Interviewer: What surface of the target does this binder cover?

Designer: A mostly helical patch on an RpiB/LacA/LacB family sugar-phosphate isomerase from the Patescibacteria group, where hydrophobic side chains lie beside several arginines. All structures and binding effects here are computed predictions, not experimental findings.

Interviewer: The target sequence is: MNHKPPIFIGADHAGWELKQAIKKYFFDSGYDVTDFGNLDLDPNDDYPDFALAVAQNVAAVENARGFLFCGSAQGMVMCANKVKGIRAALGWSINAARSSRRHNDANILCLPARDLALSLARQIVDLWLFTPKSSEERHARRVQKIAEYEAQQTN

The starting 65-residue minibinder is: MEEIIEELKEILDKAEKAAAKMARVAPEMGLQGVDKDVTDRFEDLLFEFLDVLDDLDDIIEELEQ

The two are predicted to dock like this:
Amino acid sequence: MNHKPPIFIGADHAGWELKQAIKKYFFDSGYDVTDFGNLDLDPNDDYPDFALAVAQNVAAVENARGFLFCGSAQGMVMCANKVKGIRAALGWSINAARSSRRHNDANILCLPARDLALSLARQIVDLWLFTPKSSEERHARRVQKIAEYEAQQTN
Amino acid sequence: MEEIIEELKEILDKAEKAAAKMARVAPEMGLQGVDKDVTDRFEDLLFEFLDVLDDLDDIIEELEQ
Repeated sequence: MNHKPPIFIGADHAGWELKQAIKKYFFDSGYDVTDFGNLDLDPNDDYPDFALAVAQNVAAVENARGFLFCGSAQGMVMCANKVKGIRAALGWSINAARSSRRHNDANILCLPARDLALSLARQIVDLWLFTPKSSEERHARRVQKIAEYEAQQTN
Repeated sequence: MEEIIEELKEILDKAEKAAAKMARVAPEMGLQGVDKDVTDRFEDLLFEFLDVLDDLDDIIEELEQ
């Protein structure tokens, strides 16, 4: 397994500082990181601009992984999941992050910056990036139902 | 029974933090010049450990039912 996939990141103003810290952490760790913004701290920005940019690029690049940072991360999850092929999950704990990979084959993790210290966020992203999806049939079956619904949509 | 479940959750939390640390250490081994054979075996151990964590999750879930 290649545990250094291309990484796409984005954050609104509430997640911006955490994004900058994690971006540096990934760079120092040898990852190929593309930052879709915001590139500057702008208290008036809107999270969908960043969620959609990251989600569309993760959907377009095989084996890519995305990280989205904002206050609660709820809107980031909702918005990213509108993009076909995206399974965005909320990463508020190490257990939640691991489960999102093992059970749900998540390809985007959304981090609630208001609730995460940097040290915990590092642990979360390290384990999430390393964790392969489970080989258990029941998880694959459930994820396939999501994919079948997406295939039926006109968009 | 609730005390046992809480102790198992504490065990899981500590084990998940250990797994996260292993995930950080694994690439560092390569950067430090550790033989690829050894680093590959360490990564395989982490994959096995993740399966153990899944089983512990399942046990806790069954006890909560």

How do they meet?

Designer: Binder helix 1 lies against the target around I94, N95 and L127. Helix 2 covers target F130 through P132 and offers aspartates to target R98, R102 and R138. Each design mutates the best binder so far, the working design.

Interviewer: Does L46I help or hurt?

Designer: Neither, by prediction. Leucine and isoleucine at this helix 2 position both rest against target F130, so moving the branch point seems to matter little. The working design keeps leucine.

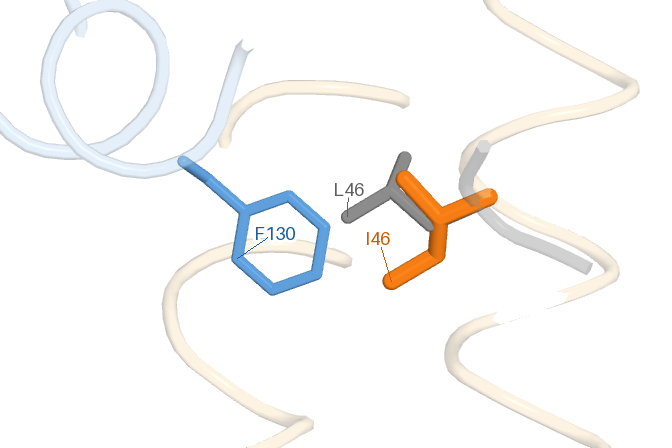
L46I beside target F130, with the old side chain in gray, the new one in orange and the target in blue. In every panel, a dashed line is a polar contact in that particular model; a bond that most other predictions lack is treated as absent in the text.

Interviewer: Is E43W/F47N bad news for binding?

Designer: Yes, predicted binding suffers badly, and the pair is dropped. On helix 2, E43 contacts target F130, while F47 covers target F130 and P132. The mutant cannot be placed reliably on the target. Losing an aromatic ring or adding a bulky tryptophan could each spoil the fit, and their effects cannot be separated.

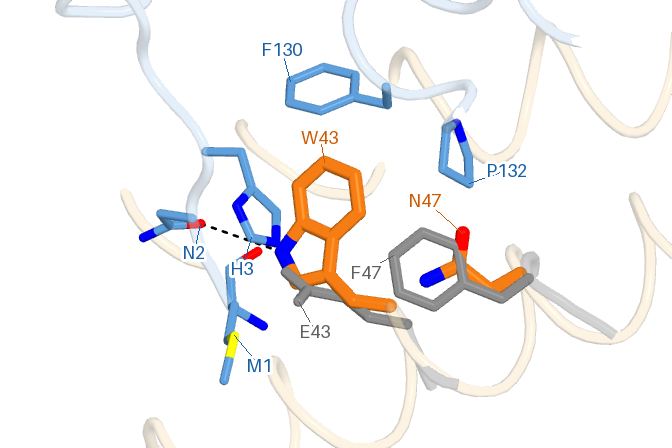
E43W/F47N with target M1, H3, F130 and P132.

Interviewer: Suppose D51Q is present. Is this a poorer binder?

Designer: Yes, a poorer one is predicted. D51 on helix 2 forms a salt bridge with target R102, whereas neutral glutamine finds no lasting partner. Binder F47 gains contact with target M1, but hydrogen bonds to target N95 and binder A19's contact with target L127 are lost. The charge probably helps seat the helix, and D51 stays.

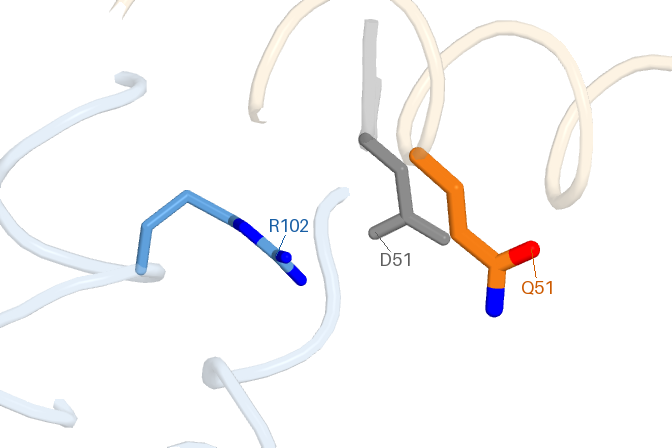
D51Q with target R102.

Interviewer: Choose one label for A19I: beneficial, detrimental or neutral.

Designer: Detrimental in the prediction, so alanine stays. A19 on helix 1 sits against target L127. With isoleucine, no dependable bound arrangement emerges, so crowding by the larger side chain is only a possible explanation.

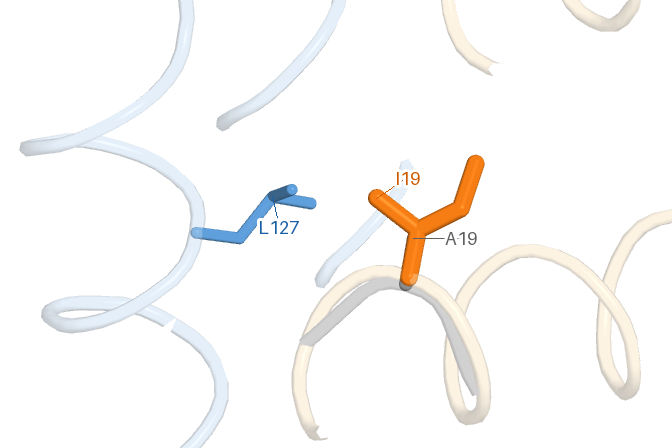
A19I with target L127.

Interviewer: L12Y would impair recognition of the target. True?

Designer: True, predicted recognition is severely impaired. L12 on helix 1 only grazes target N95 and R98, and the tyrosine design has no trustworthy placement. Such light contacts do not explain so large a loss. Leucine remains.

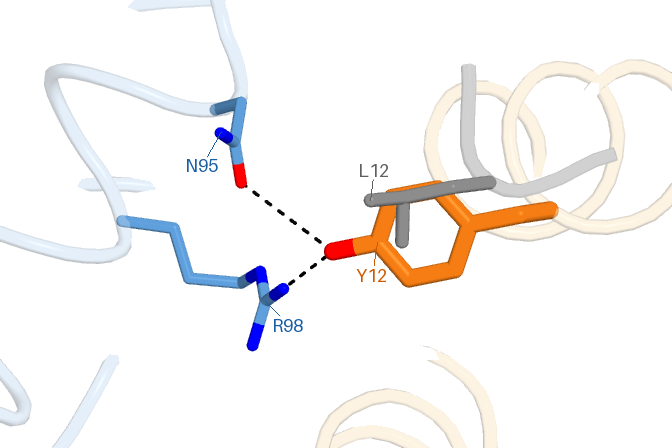
L12Y with target N95 and R98.

Interviewer: Does E16L/R24Q help or hurt?

Designer: It hurts predicted binding greatly, and neither mutation is kept. Both lie on helix 1. E16 contacts target I94, hydrogen bonds to N95 and forms a salt bridge with R98, while binder R24 brushes target Y25 and D126. Both charges disappear, and the binder's position becomes uncertain. This design cannot tell us which mutation is responsible.

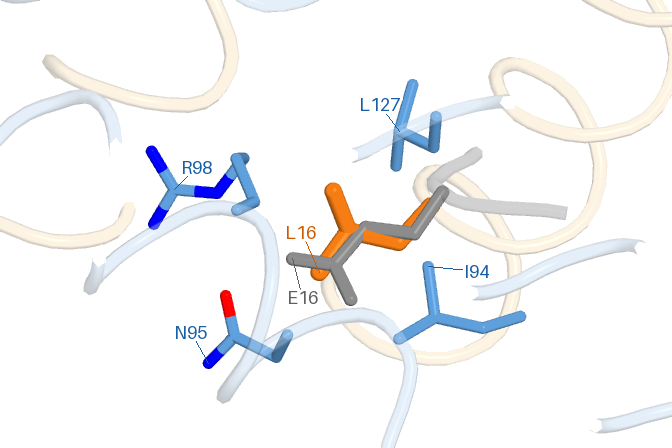
E16L with target I94, N95, R98 and L127.

Interviewer: Frankly, is A23R/D51E bad news?

Designer: Yes, modelled binding falls sharply, so the working design is unchanged. A23 on helix 1 nestles against target D126, L127 and F130, and D51 on helix 2 pairs with target R102. Arginine may be too large for that niche, or the longer glutamate may misplace its charge. With no reliable complex, both remain guesses.

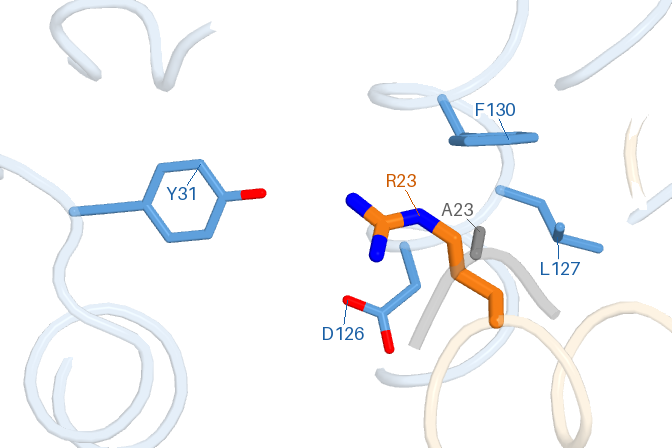
A23R with target Y31, D126, L127 and F130.

Interviewer: Suppose the binder carries D54Q. Does it become poorer?

Designer: Yes, far poorer by prediction. D54 on helix 2 forms salt bridges with target R98 and R102 and also lies against R102. Glutamine can hydrogen bond but cannot balance their positive charge, which plausibly explains why this design finds no convincing fit. Aspartate is retained.

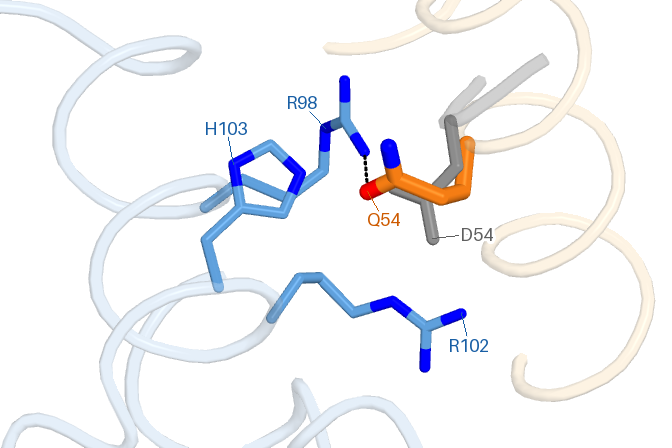
D54Q with target R98, R102 and H103.

Interviewer: Is K17W beneficial, detrimental or neutral?

Designer: Detrimental, as computed. K17 on helix 1 leans on target I94, presumably through the hydrocarbon part of its side chain. A rigid indole may fit less readily than flexible lysine, though the mutant's contacts are too uncertain to say. Lysine stays.

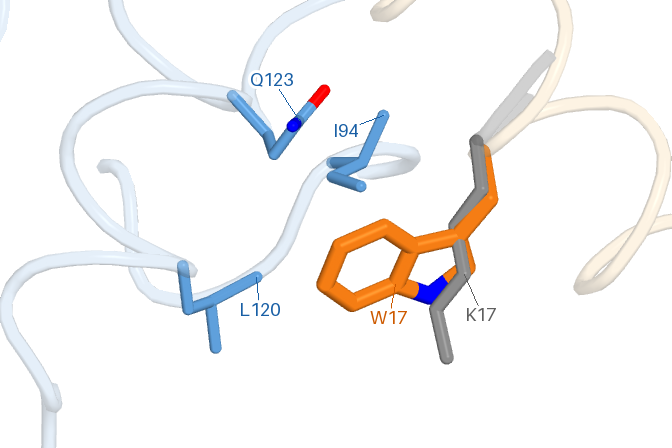
K17W with target I94, L120 and Q123.

Interviewer: G30E/L50I would impair recognition. True?

Designer: Not true; recognition is predicted to improve, and both mutations enter the working design. On helix 2, L50 contacts target T131, while I50 also reaches target R102 and L127. On helix 1, G30 has no stable partner, and E30 just skims target K4. Binder E16 loses its hydrogen bond to the backbone of target N95. Broader packing could explain the gain, as could replacing glycine with a better helix former, so neither mutation takes sole credit.

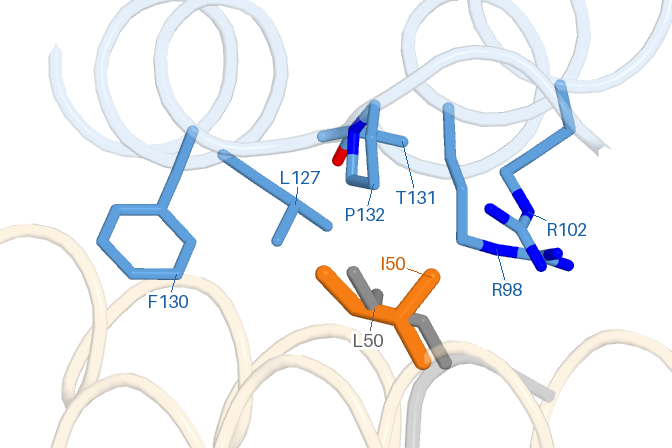
L50I with target R98, R102, L127 and T131.

Interviewer: Does K36H/D54Y help or hurt?

Designer: It hurts heavily in the prediction and is discarded. Both sites are on helix 2, where K36 makes no consistent target contact and D54 bridges target R98 and R102. How the mutant would dock is unclear. Given D54Q, loss of the acid is the likelier cause, although K36H may contribute.

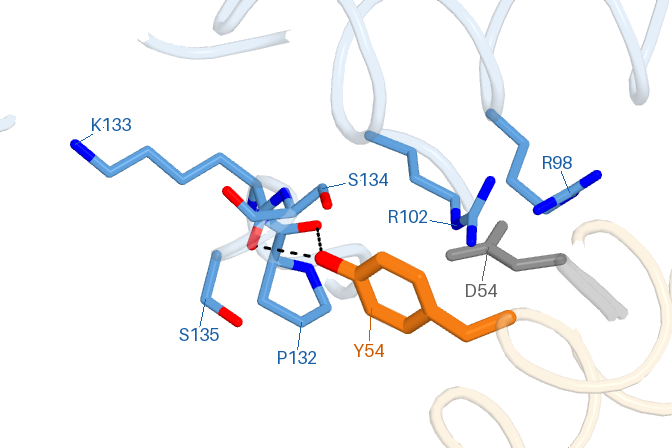
D54Y with target R98, R102 and P132 through S135.

Interviewer: Is A23G bad news for binding?

Designer: Yes, binding is expected to suffer. Alanine fits against target D126, L127 and F130, but glycine hardly reaches D126 and F130. Binder P27 gains contact with target F130, and binder E30 a salt bridge with target K4, without making up the loss. The methyl group probably fills space and steadies helix 1, and it stays.

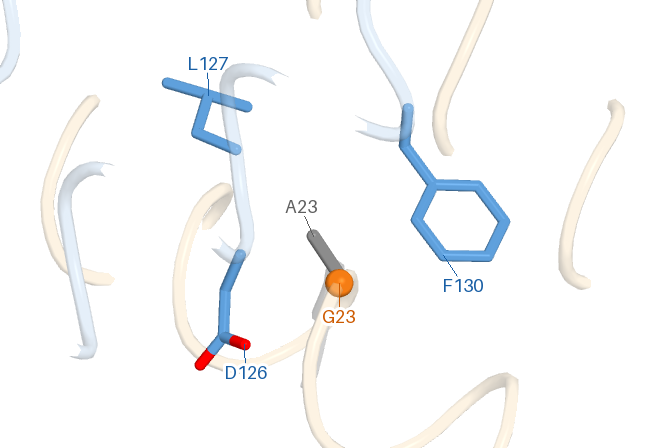
A23G with target D126, L127 and F130.

Interviewer: Suppose L46Y is present. A poorer binder?

Designer: No, a better one is predicted, and Y46 is carried forward. Tyrosine preserves leucine's contact with target F130 and adds a hydrogen bond to target T131, which neither leucine nor isoleucine can offer. That may be its advantage. Nearby packing shifts too: target L127 gains binder A20 while losing close contact with A19 and I50, and binder F47 comes away from target F130.

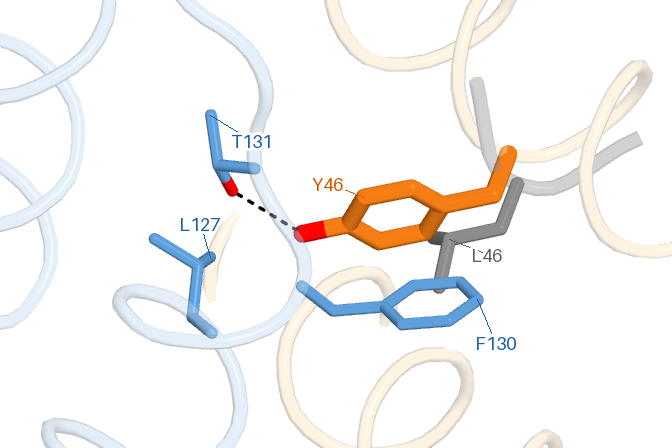
L46Y with target L127, F130 and T131.

Interviewer: Which label fits R24K/L53D: beneficial, detrimental or neutral?

Designer: Detrimental, by prediction, so the pair is left out. In the working design, R24 rests on target D126, whereas lysine only brushes target Y25 and D126. On helix 2, D53 contacts target R98 as leucine does, with no salt bridge appearing. Binder D55 also ends up near the like charge of target E136. Shorter reach, lost hydrophobic surface and repulsion could all contribute.

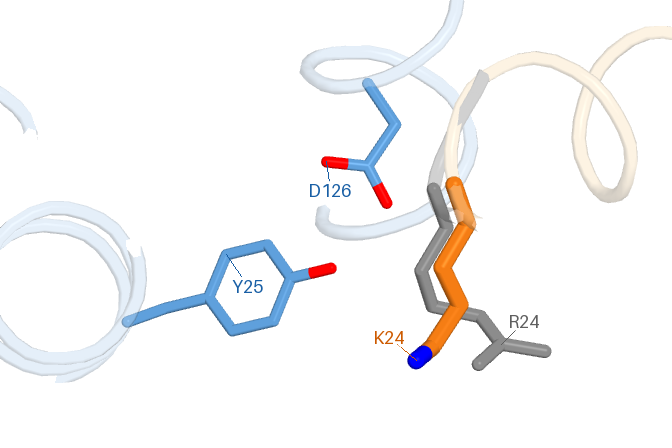
R24K with target Y25 and D126.

Interviewer: P27I would impair recognition. True?

Designer: Not true; modelled recognition improves, and the working design takes I27. Proline on helix 1 makes only glancing contact with target K4. Isoleucine settles against target S29, and binder R24 gains a salt bridge with target D126. Proline lacks the backbone hydrogen a regular helix needs, so replacing it may also position its neighbours better.

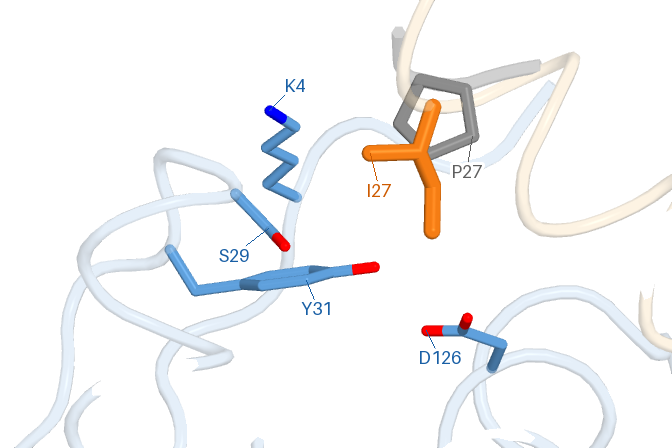
P27I with target K4, S29, Y31 and D126.

Interviewer: Does A19V help or hurt?

Designer: Neither, as computed, and alanine stays. In this working design, both residues only graze target L127. Binder I50 picks up contact with target T131, while binder D58 loses its salt bridge with target R138. Valine may be tolerated because it is smaller than isoleucine, but the surrounding binder also differs from the one carrying A19I.

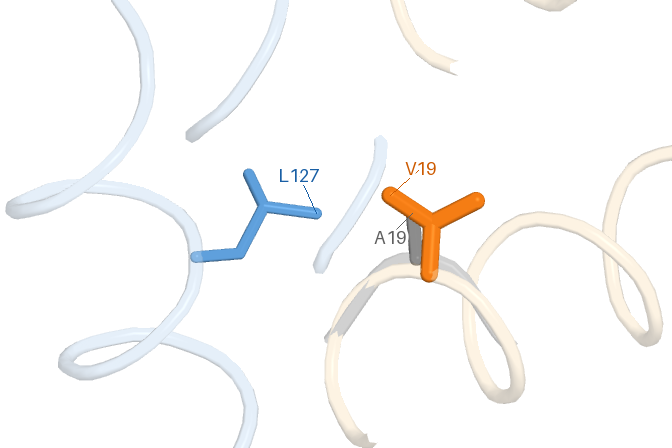
A19V with target L127.

Interviewer: Is E16L on its own bad news?

Designer: No, good news: predicted binding rises, and L16 is kept. Glutamate's hydrogen bonding to target N95 and salt bridge with R98 give way to leucine packed among target I94, N95, R98 and L127. Binder I27 gains target Y31, and binder A20 loses target L127. Binder D57 now lies against target R98 in place of I50 and L53.

Hydrophobic packing seems to outweigh the lost polar bonds here. That casts suspicion on R24Q in E16L/R24Q, though the intervening mutations may instead be what lets leucine fit.

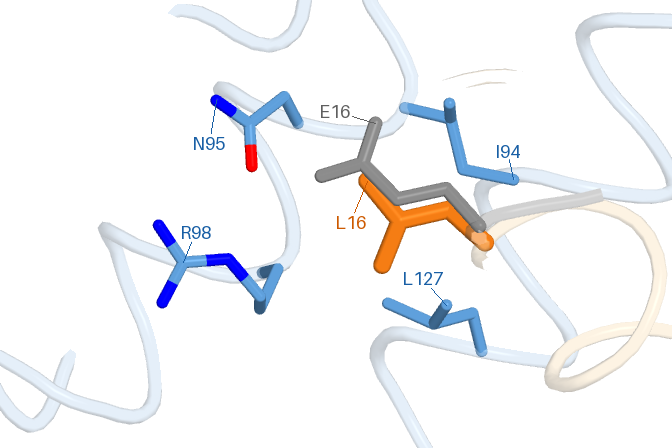
E16L with target I94, N95, R98 and L127.

Interviewer: Which design is best overall?

Designer: The one carrying E16L/P27I/G30E/L46Y/L50I. It is predicted to bind far better than the start, with a confidently modelled interface. Its sequence is: MEEIIEELKEILDKALKAAAKMARVAIEMELQGVDKDVTDRFEDLYFEFIDVLDDLDDIIEELEQ

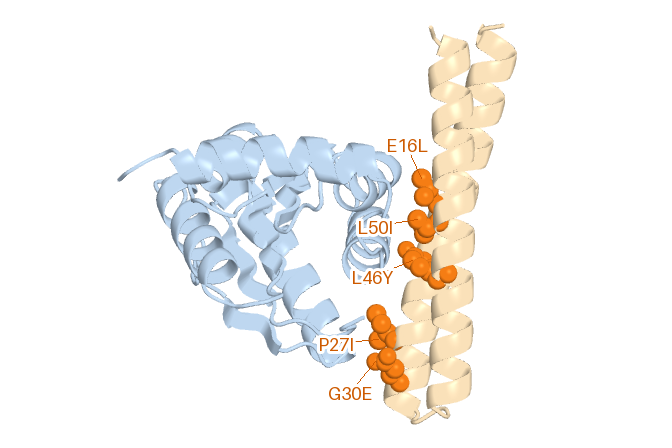
The whole final complex, with the target in pale blue, the binder in pale orange and side chains that differ from the start as orange spheres.

Interviewer: So what does this target want from a binder?

Designer: The predictions favor acids facing its arginines, with well-fitted hydrophobic side chains alongside. On binder helix 2, D51 pairs with target R102, D54 with R98 and R102, D57 with R98, and D58 with R138. Binder position 46 favors tyrosine, which lies against target F130 and hydrogen bonds to T131 and the backbone of L127. Beside it, aromatic F47 covers target M1 and P132. Binder I50 and E30 are supported only as a pair.

On helix 1, they favor leucine at 16 between target I94 and L127, at least in the final setting, a small alanine at 23 against target D126 and F130, and isoleucine at 27 against target S29 and Y31. Arginine at 24 reaches target Y25, S29 and D126, though no design isolates its contribution.

They argue against neutralizing binder D51 or especially D54, trimming A23 to glycine, placing large aromatics at 12 or 17, and enlarging A19 to isoleucine.